A nanobody against the toxin RelE, change by change

Our starting design is a nanobody of 126 residues, modelled with its framework lying against the target alongside all three CDR loops. The target is the addiction module toxin RelE from an unclassified member of Candidatus Omnitrophota, or possibly one domain of it.

Here is the target: MYNLEISPSAFKYLEQLTKKHKNVADRIAYSLDRLRTEPLMGKKLMGELKGLRSLRVGDYRVIYCVVARKILIQVIKIGHRREIYT

And here is the starting binder: EVQLVESGGGLVQPGGSLRLSCAASGRIFSNDVLAWFRQAPGQEREFVAGIEWYSPDGLYADSVRGRFTNSRDNSKNTLYLQMNSLRAEDTAVYYCAAIKDDDDDDDDDDLFKTYWGQGTLVTVSS

Predicted structure:
């Protein structure tokens, strides 16, 4: 299993989301937990050599990278598609 | 689109300090993340530290928390990384990246667009 490091910004985003949209926050948290056994399930961003991936959860996206030598996943940013266009 | 130029890399002894700069050209929005990644030869690129541009909160990987500090100069569109208490395992090429919301109307799978600098080499060796 991979370990998760969640950035303070992403963690705060998820905490705020839990207060407003608990069901969505729970789906995101479940999907993050799945990354521990399926680290490559997110789509590659800008090619494999960059190391970033995007995990889709409904209208939300999670940017993360996989550090295989450390058995580590780093969650960088969580965002919402609708907020991007406003 | 944005162009990123890193500087400040060099050779330093263990326990030493360096300050990296990442100058951005182009527009940076309030929810954009400017971040530092690093990559040692033959290894995956890993997140080090970053900042949402207009947020007071910094983002840090656990391996660097307490040793590295983000800062920004909004007037120069520049992100800085102050690296203290450097260790041999910090040796890598350090890349600046911008993770921006996708401005296009395309309905592709990705909501974010990433831009990368060319990198600056940091070597920690006695």
């Amino acid at each position: 299993m991979y370990n998760l490091e969640i950035s303070p910004s992403a963690f705060k985003y998820l905490e705020q989301l839990t207060k407003k949209h608990k069901n969505v926050a729970d789906r995101i948290a479940y999907s993050l937990d799945r990354l521990r056994t399926e680290p490559l399930m997110g789509k590659k961003l800008m090619g494999e050599l960059k190391g970033l991936r995007s995990l889709r959860v409904g209208d939300y996206r999670v940017i993360y990278c996989v550090v295989a030598r450390k058995i580590l996943i780093q969650v960088i940013k969580i965002g919402h598609r609708r907020e991007i266009y406003t | 689109e944005v162009q990123l130029v890193e500087s400040g890399g060099g050779l330093v002894q263990p326990g030493g300090s360096l300050r990296l700069s990442c100058a951005a050209s182009g527009r940076i929005f309030s929810n954009d993340v400017l971040a530092w990644f690093r990559q040692a030869p033959g290894q995956e690129r890993e997140f080090v530290a970053g900042i949402e541009w207009y947020s007071p909160d910094g983002l840090y990987a656990d391996s660097v928390r307490g040793r590295f500090t983000n800062s920004r100069d909004n007037s120069k569109n520049t992100l800085y990384l102050q690296m203290n208490s450097l260790r041999a395992e910090d040796t890598a090429v350090y890349y600046c990246a911008a993770i921006k919301d996708d401005d296009d109307d395309d309905d592709d799978d990705d909501l974010f667009k990433t831009y990368w600098g060319q990198g600056t080499l940091v070597t920690v060796s006695s």

Residues are numbered sequentially along each chain, with no antibody scheme. Every structure and outcome here is computed, and none is measured.

In the binder's framework, Phe37 and Trp116 rest on target Leu52, Phe47 lies against target Gln74 and Ile76, and Glu46 forms salt bridges with target Arg69 and Lys70. From the loops, Asn31, Val33, Glu52 and Phe112 gather around target Lys77, while CDR3 brings a long run of aspartates near a basic patch. Each round changes the incumbent, the best design so far, and only an improvement is carried forward.

We begin in CDR1. Against the incumbent, Val33→Tyr is predicted to make a poorer binder. The valine sits against target Lys77, whereas the tyrosine variant cannot be placed on the target reliably. A large ring may be hard to fit in these surroundings, but we have no trustworthy contacts to tell us. Valine stays.

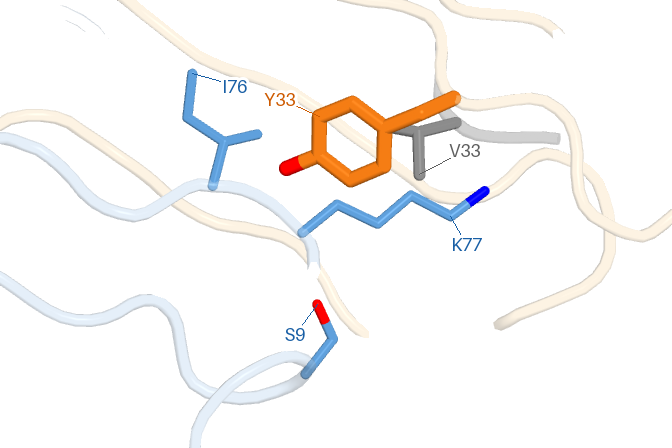
Val33→Tyr, with the old side chain in gray, the new one in orange, and target Ser9, Ile76 and Lys77 in blue. In every panel, a dashed line is a polar contact in that particular model; only those that persist from model to model count as bonds in the text.

Grafting Asp110→Asn onto the incumbent's CDR3 leaves its predicted grip about the same. The aspartate has no stable partner, and the neutral amide only grazes target Leu45. Other contacts shuffle: for instance, binder Asp101 gains a salt bridge to target Lys77, while binder Ile99 leaves target Ile63. These shifts may cancel, and we keep the starting design.

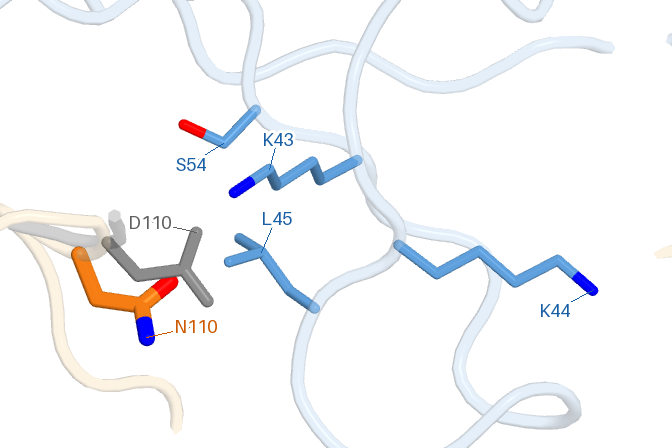
Asp110→Asn, shown with target Lys43, Lys44, Leu45 and Ser54.

Following Asp104→Ser, in the same loop, the binder is expected to hold about as tightly as the incumbent. The aspartate makes no lasting contact, and the serine merely brushes target Arg82. This charge seems to contribute little, and the change is set aside.

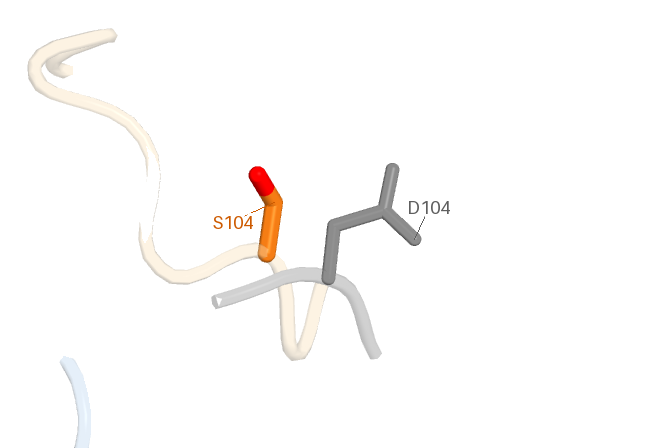
Asp104→Ser, with no target residue near enough to draw.

In CDR2, Gly58→Pro seems inconsequential for predicted binding. The glycine just reaches target Pro8, and its replacement finds no steady partner. Proline restricts a backbone that glycine leaves flexible, but at this fringe of the interface that apparently matters little. Glycine remains.

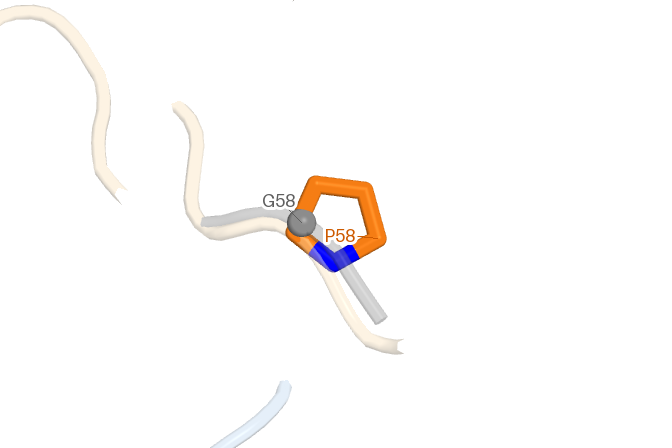
Gly58→Pro, with no target residue in drawing range.

Next come two CDR3 changes together, Leu111→Asp and Thr114→Val, and they are predicted to make a better binder. Leu111 lies against target Arg61 and Arg81, a greasy side chain among positive charges. The aspartate instead forms a salt bridge with target Lys43, hydrogen-bonds to target Ser54 and touches target Leu45. At binder position 114, valine keeps threonine's contact with target Leu52 while trading a hydroxyl for a methyl, a natural match for a hydrophobic neighbor. Nearby, binder Asp110 settles against target Arg81, and binder Asp109 loses its salt bridge to target Arg56. Either change could explain the gain, so we cannot divide the credit. Both enter the new incumbent.

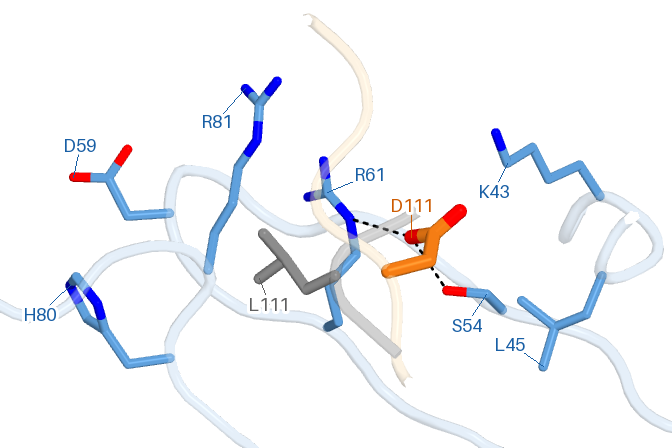
Leu111→Asp, among target residues including Lys43, Leu45, Ser54, Arg61 and Arg81.

Adding Asp110→Tyr to that design improves its modelled grip. The aspartate by now has a salt bridge with target Arg81, which is given up for a backbone hydrogen bond with target Arg61. Binder Asp107 gains a backbone hydrogen bond to target Arg81, while binder Leu59 slips off target Pro8. Because the new bonds involve backbone, the benefit may come from how the loop sits more than from the ring itself. We carry Tyr110 forward.

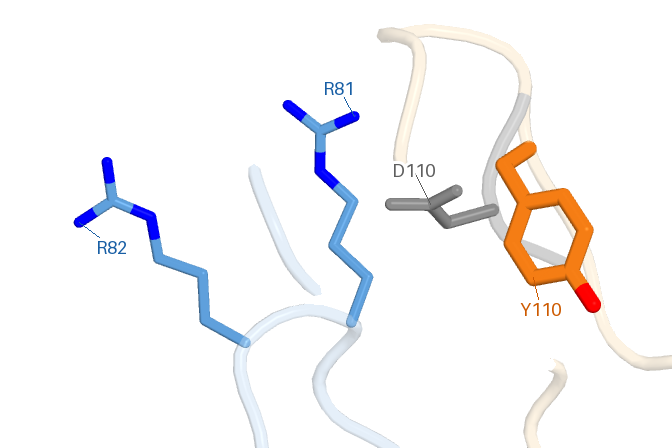
Asp110→Tyr, beside target Arg81 and Arg82.

With Asp109→Ser next door, the binder is predicted to hold about as tightly as before. The aspartate only skims target Lys43, and the serine has no regular contact, so there is probably little to lose. Binder Leu59 regains target Pro8 without evident benefit. The incumbent stands.

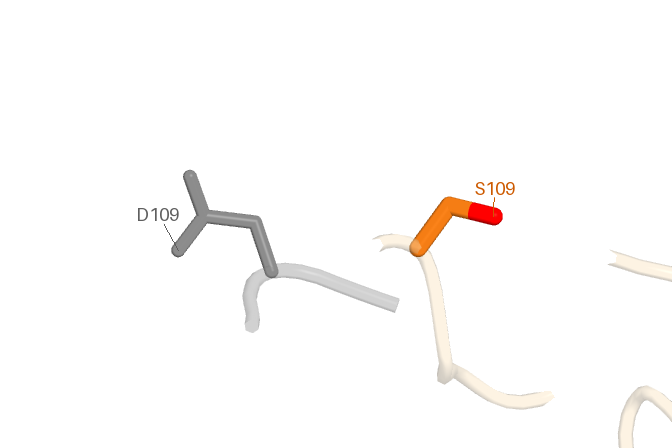
Asp109→Ser, with the old binder laid onto the new pose and no target residue close enough to draw.

Val114→Leu, placed in the incumbent, appears unfavorable to computed binding. Valine rests on target Leu52, while the longer leucine meets target Leu45 and Leu49 instead. Over in the framework, binder Glu44 loses its contact with target Val67. Both side chains are hydrophobic, so shape is the likely issue: a short, branched residue may seat better here. We keep valine.

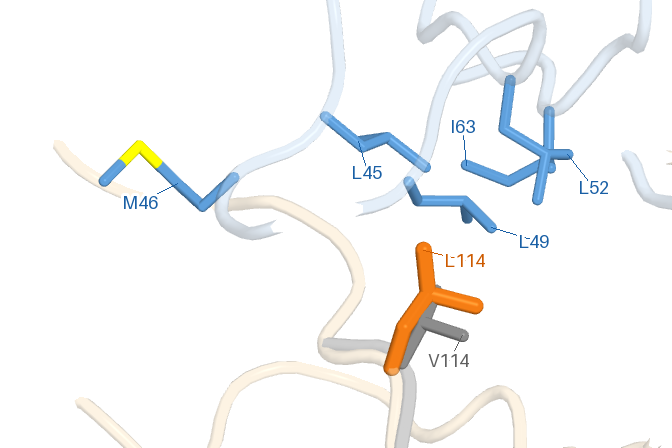
Val114→Leu, with target Leu45, Met46, Leu49, Leu52 and Ile63.

Back in CDR1, Val33→Ser is predicted to give a poorer binder than the incumbent. Serine replaces valine's packing against target Lys77 with a hydrogen bond to it, and binder Leu59 again picks up target Pro8. Remember that lysine has a long hydrocarbon stem beneath its charge. Covering that stem may be worth more than a hydrogen bond that water could also supply. The change is dropped.

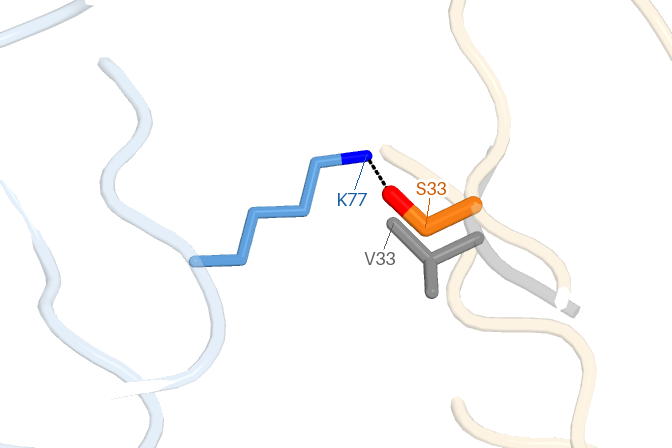
Val33→Ser, next to target Lys77.

Putting Leu59→Asp into CDR2 strengthens the predicted grip. Leucine simply leans on target Ser7. Aspartate fits along target Ser7, Pro8 and Ser9, and hydrogen-bonds to both the side chain and the backbone of that last serine. A target helix begins here, and a small carboxylate suits the exposed backbone amides at the start of a helix. That plausibly outweighs the loss of the salt bridge between binder Asp57 and target Lys12. Asp59 joins the incumbent.

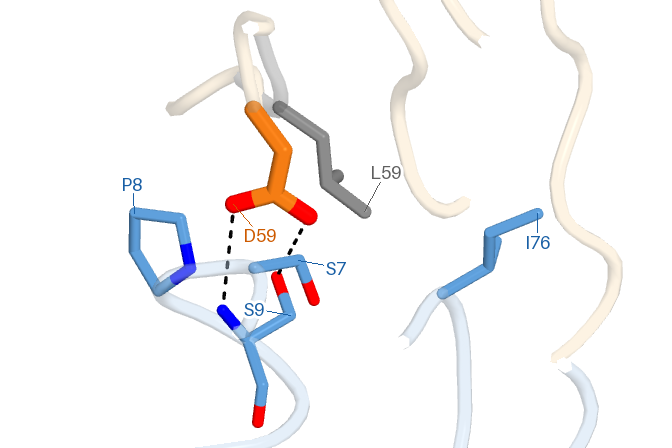
Leu59→Asp, with target Ser7, Pro8, Ser9 and Ile76.

After Tyr110→Ser in CDR3, binding is expected to be about as tight as the incumbent's. The tyrosine at this point lies against target Arg61 and Arg81 and retains its backbone bond to the former, while serine scarcely reaches either. Losing so much contact so cheaply suggests that the ring is dispensable. With nothing gained, though, tyrosine stays.

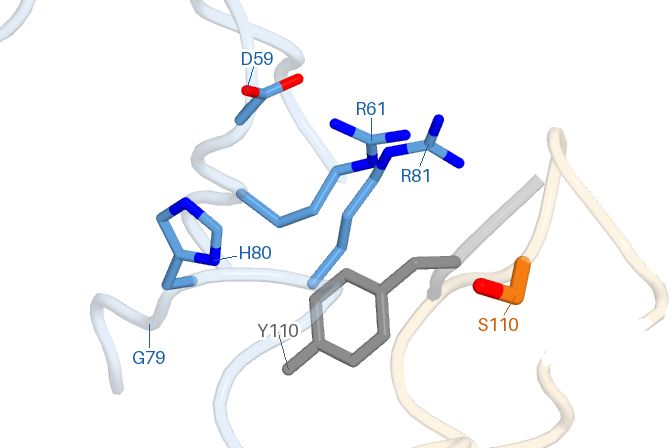
Tyr110→Ser, with target Asp59, Arg61, Gly79, His80 and Arg81.

Val33→Tyr, placed in the present incumbent, seems favorable to predicted binding. Where valine touches only target Lys77, the ring covers target Ile76 as well, and binder Phe112 gains contact with target Val62. The broader nonpolar contact is a reasonable explanation. Yet this very change did harm in the opening round. Binder positions 59, 110, 111 and 114 have all changed since, and may now support a pose that accommodates the ring, although we cannot say which matters. Tyr33 is kept.

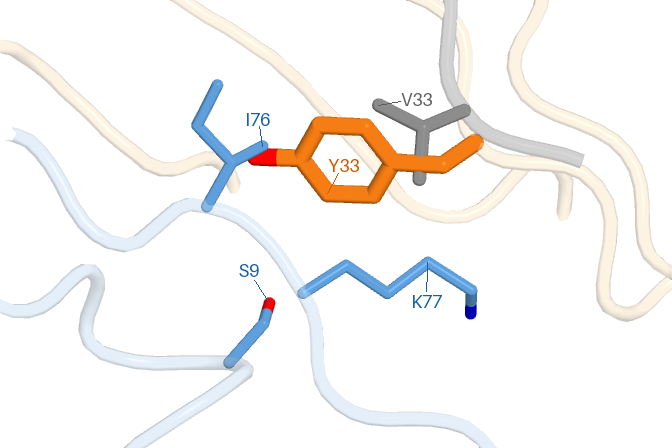
Val33→Tyr in this round, with target Ser9, Ile76 and Lys77.

Against that incumbent, the CDR3 pair Asp107→Ser and Tyr110→Leu is predicted to leave the binder essentially unchanged. Position 107 loses its backbone hydrogen bond to target Arg81, while leucine takes over tyrosine's packing on that arginine. Binder Phe112 also loses touch with target Gly79. This stretch looks tolerant, although opposing effects could be hidden in the pair. Neither change is retained.

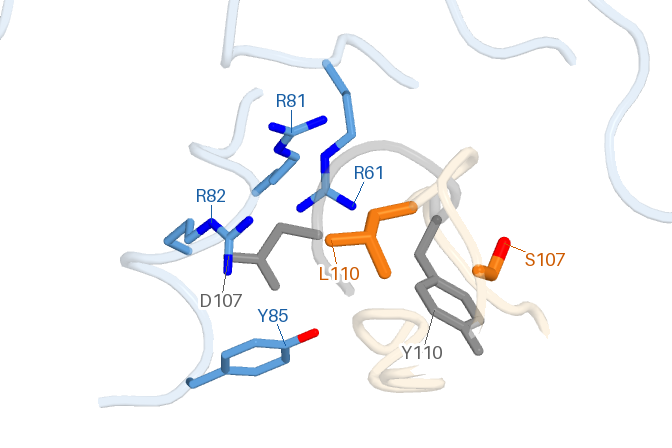
Tyr110→Leu and Asp107→Ser, with target Arg61, Arg81, Arg82 and Tyr85.

Grafting on Asp59→His in CDR2 together with Asp107→Gln in CDR3 greatly loosens the modelled grip. Histidine still touches target Pro8 and Ser9 but makes none of aspartate's hydrogen bonds, and binder Glu52 bonds to that serine instead. Glutamine loses the backbone bond to target Arg81 and hardly reaches it. Since the previous round gave up that bond without apparent cost, suspicion falls on position 59, but this pair cannot settle the matter. Both are discarded.

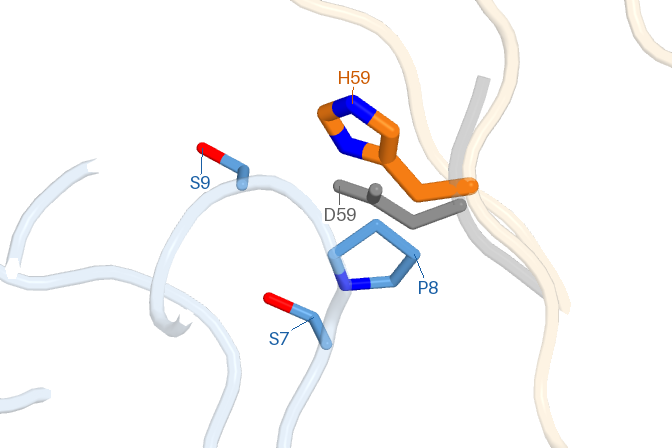
Asp59→His, beside target Ser7, Pro8 and Ser9.

Following Asp59→Tyr alone, the binder is predicted to hold far less tightly. Tyrosine lies on target Ser7 and Pro8 and hydrogen-bonds to target Glu5, but the position's bonds to target Ser9 vanish, and binder Glu52 again steps in without rescuing the result. The disturbance spreads: binder Tyr33, Glu44 and Phe112 lose their packing on target Lys77, Val67 and Gly79, respectively. Here position 59 is isolated, and the likely reading is that a bulky ring both removes a close polar fit and shifts the binder. Aspartate stays.

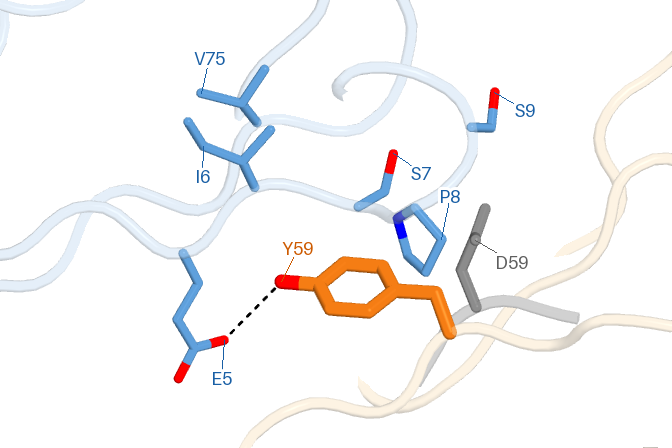
Asp59→Tyr, with target Glu5, Ile6, Ser7, Pro8, Ser9 and Val75.

Asp108→Tyr and Tyr110→Gln, placed together in CDR3, seem to make little difference to computed binding. Asp108 has no consistent partner, and its replacement only brushes target Arg56. Glutamine trades tyrosine's packing on target Arg81 for glancing contact with that residue and target Arg61. Binder Phe112 lets go of target Val62 and Gly79, which suggests that those contacts are secondary. The incumbent is retained.

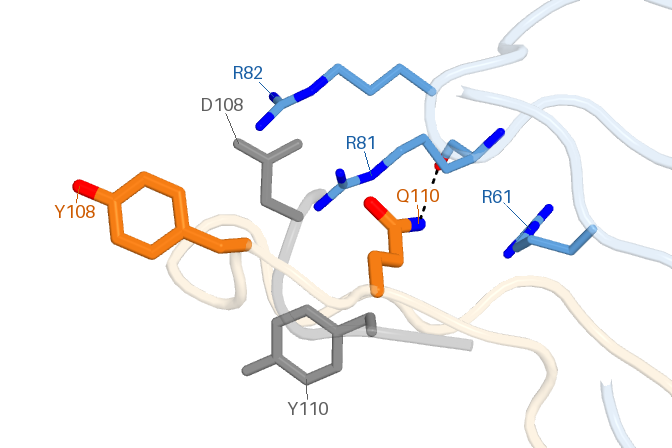
Tyr110→Gln and Asp108→Tyr, with target Arg61, Arg81 and Arg82.

The best design overall therefore carries Val33→Tyr, Leu59→Asp, Asp110→Tyr, Leu111→Asp and Thr114→Val. It is predicted to bind far better than the starting design, and its interface is modelled with confidence.

Here is its sequence: EVQLVESGGGLVQPGGSLRLSCAASGRIFSNDYLAWFRQAPGQEREFVAGIEWYSPDGDYADSVRGRFTNSRDNSKNTLYLQMNSLRAEDTAVYYCAAIKDDDDDDDDDYDFKVYWGQGTLVTVSS

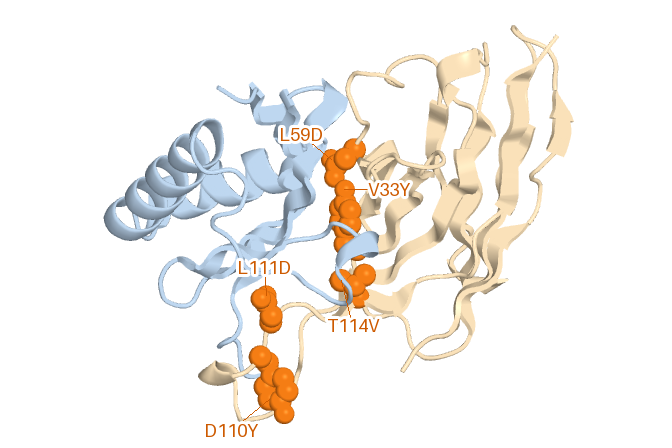
The whole final complex, with the target in pale blue, the binder in pale orange, and side chains that differ from the start as orange spheres.

So what does this target want from a binder? The favored design keeps a hydrophobic core of contacts, with binder Phe37, Phe47, Ile99, Phe112 and Trp116 spread over target Leu52, Ile63 and Ile76. Around it, binder Glu44, Glu46 and Glu52 meet the positive charges of target Arg69, Lys70 and Lys77. No round changes those binder residues, so their importance is inferred from the structures alone.

Among the positions tested, the predictions favor a small hydrogen-bond acceptor, aspartate, at binder position 59 facing target Ser9, and they argue against bulky rings there. At binder position 33 they favor packing over a small polar group, with tyrosine across target Ile76 and Lys77 helping only in the later design. They favor Asp111 and Val114 as a pair, giving an acid to target Lys43 and Ser54 and a compact hydrophobic group to target Leu52, and they disfavor the longer leucine at 114. Binder position 110 benefits from trading aspartate for tyrosine, but then accepts several neutral side chains about equally. And although the target offers many positive charges, binder Asp104 and Asp109 can each go at no clear predicted cost. The predictions favor an acidic side chain where it has a well-placed partner.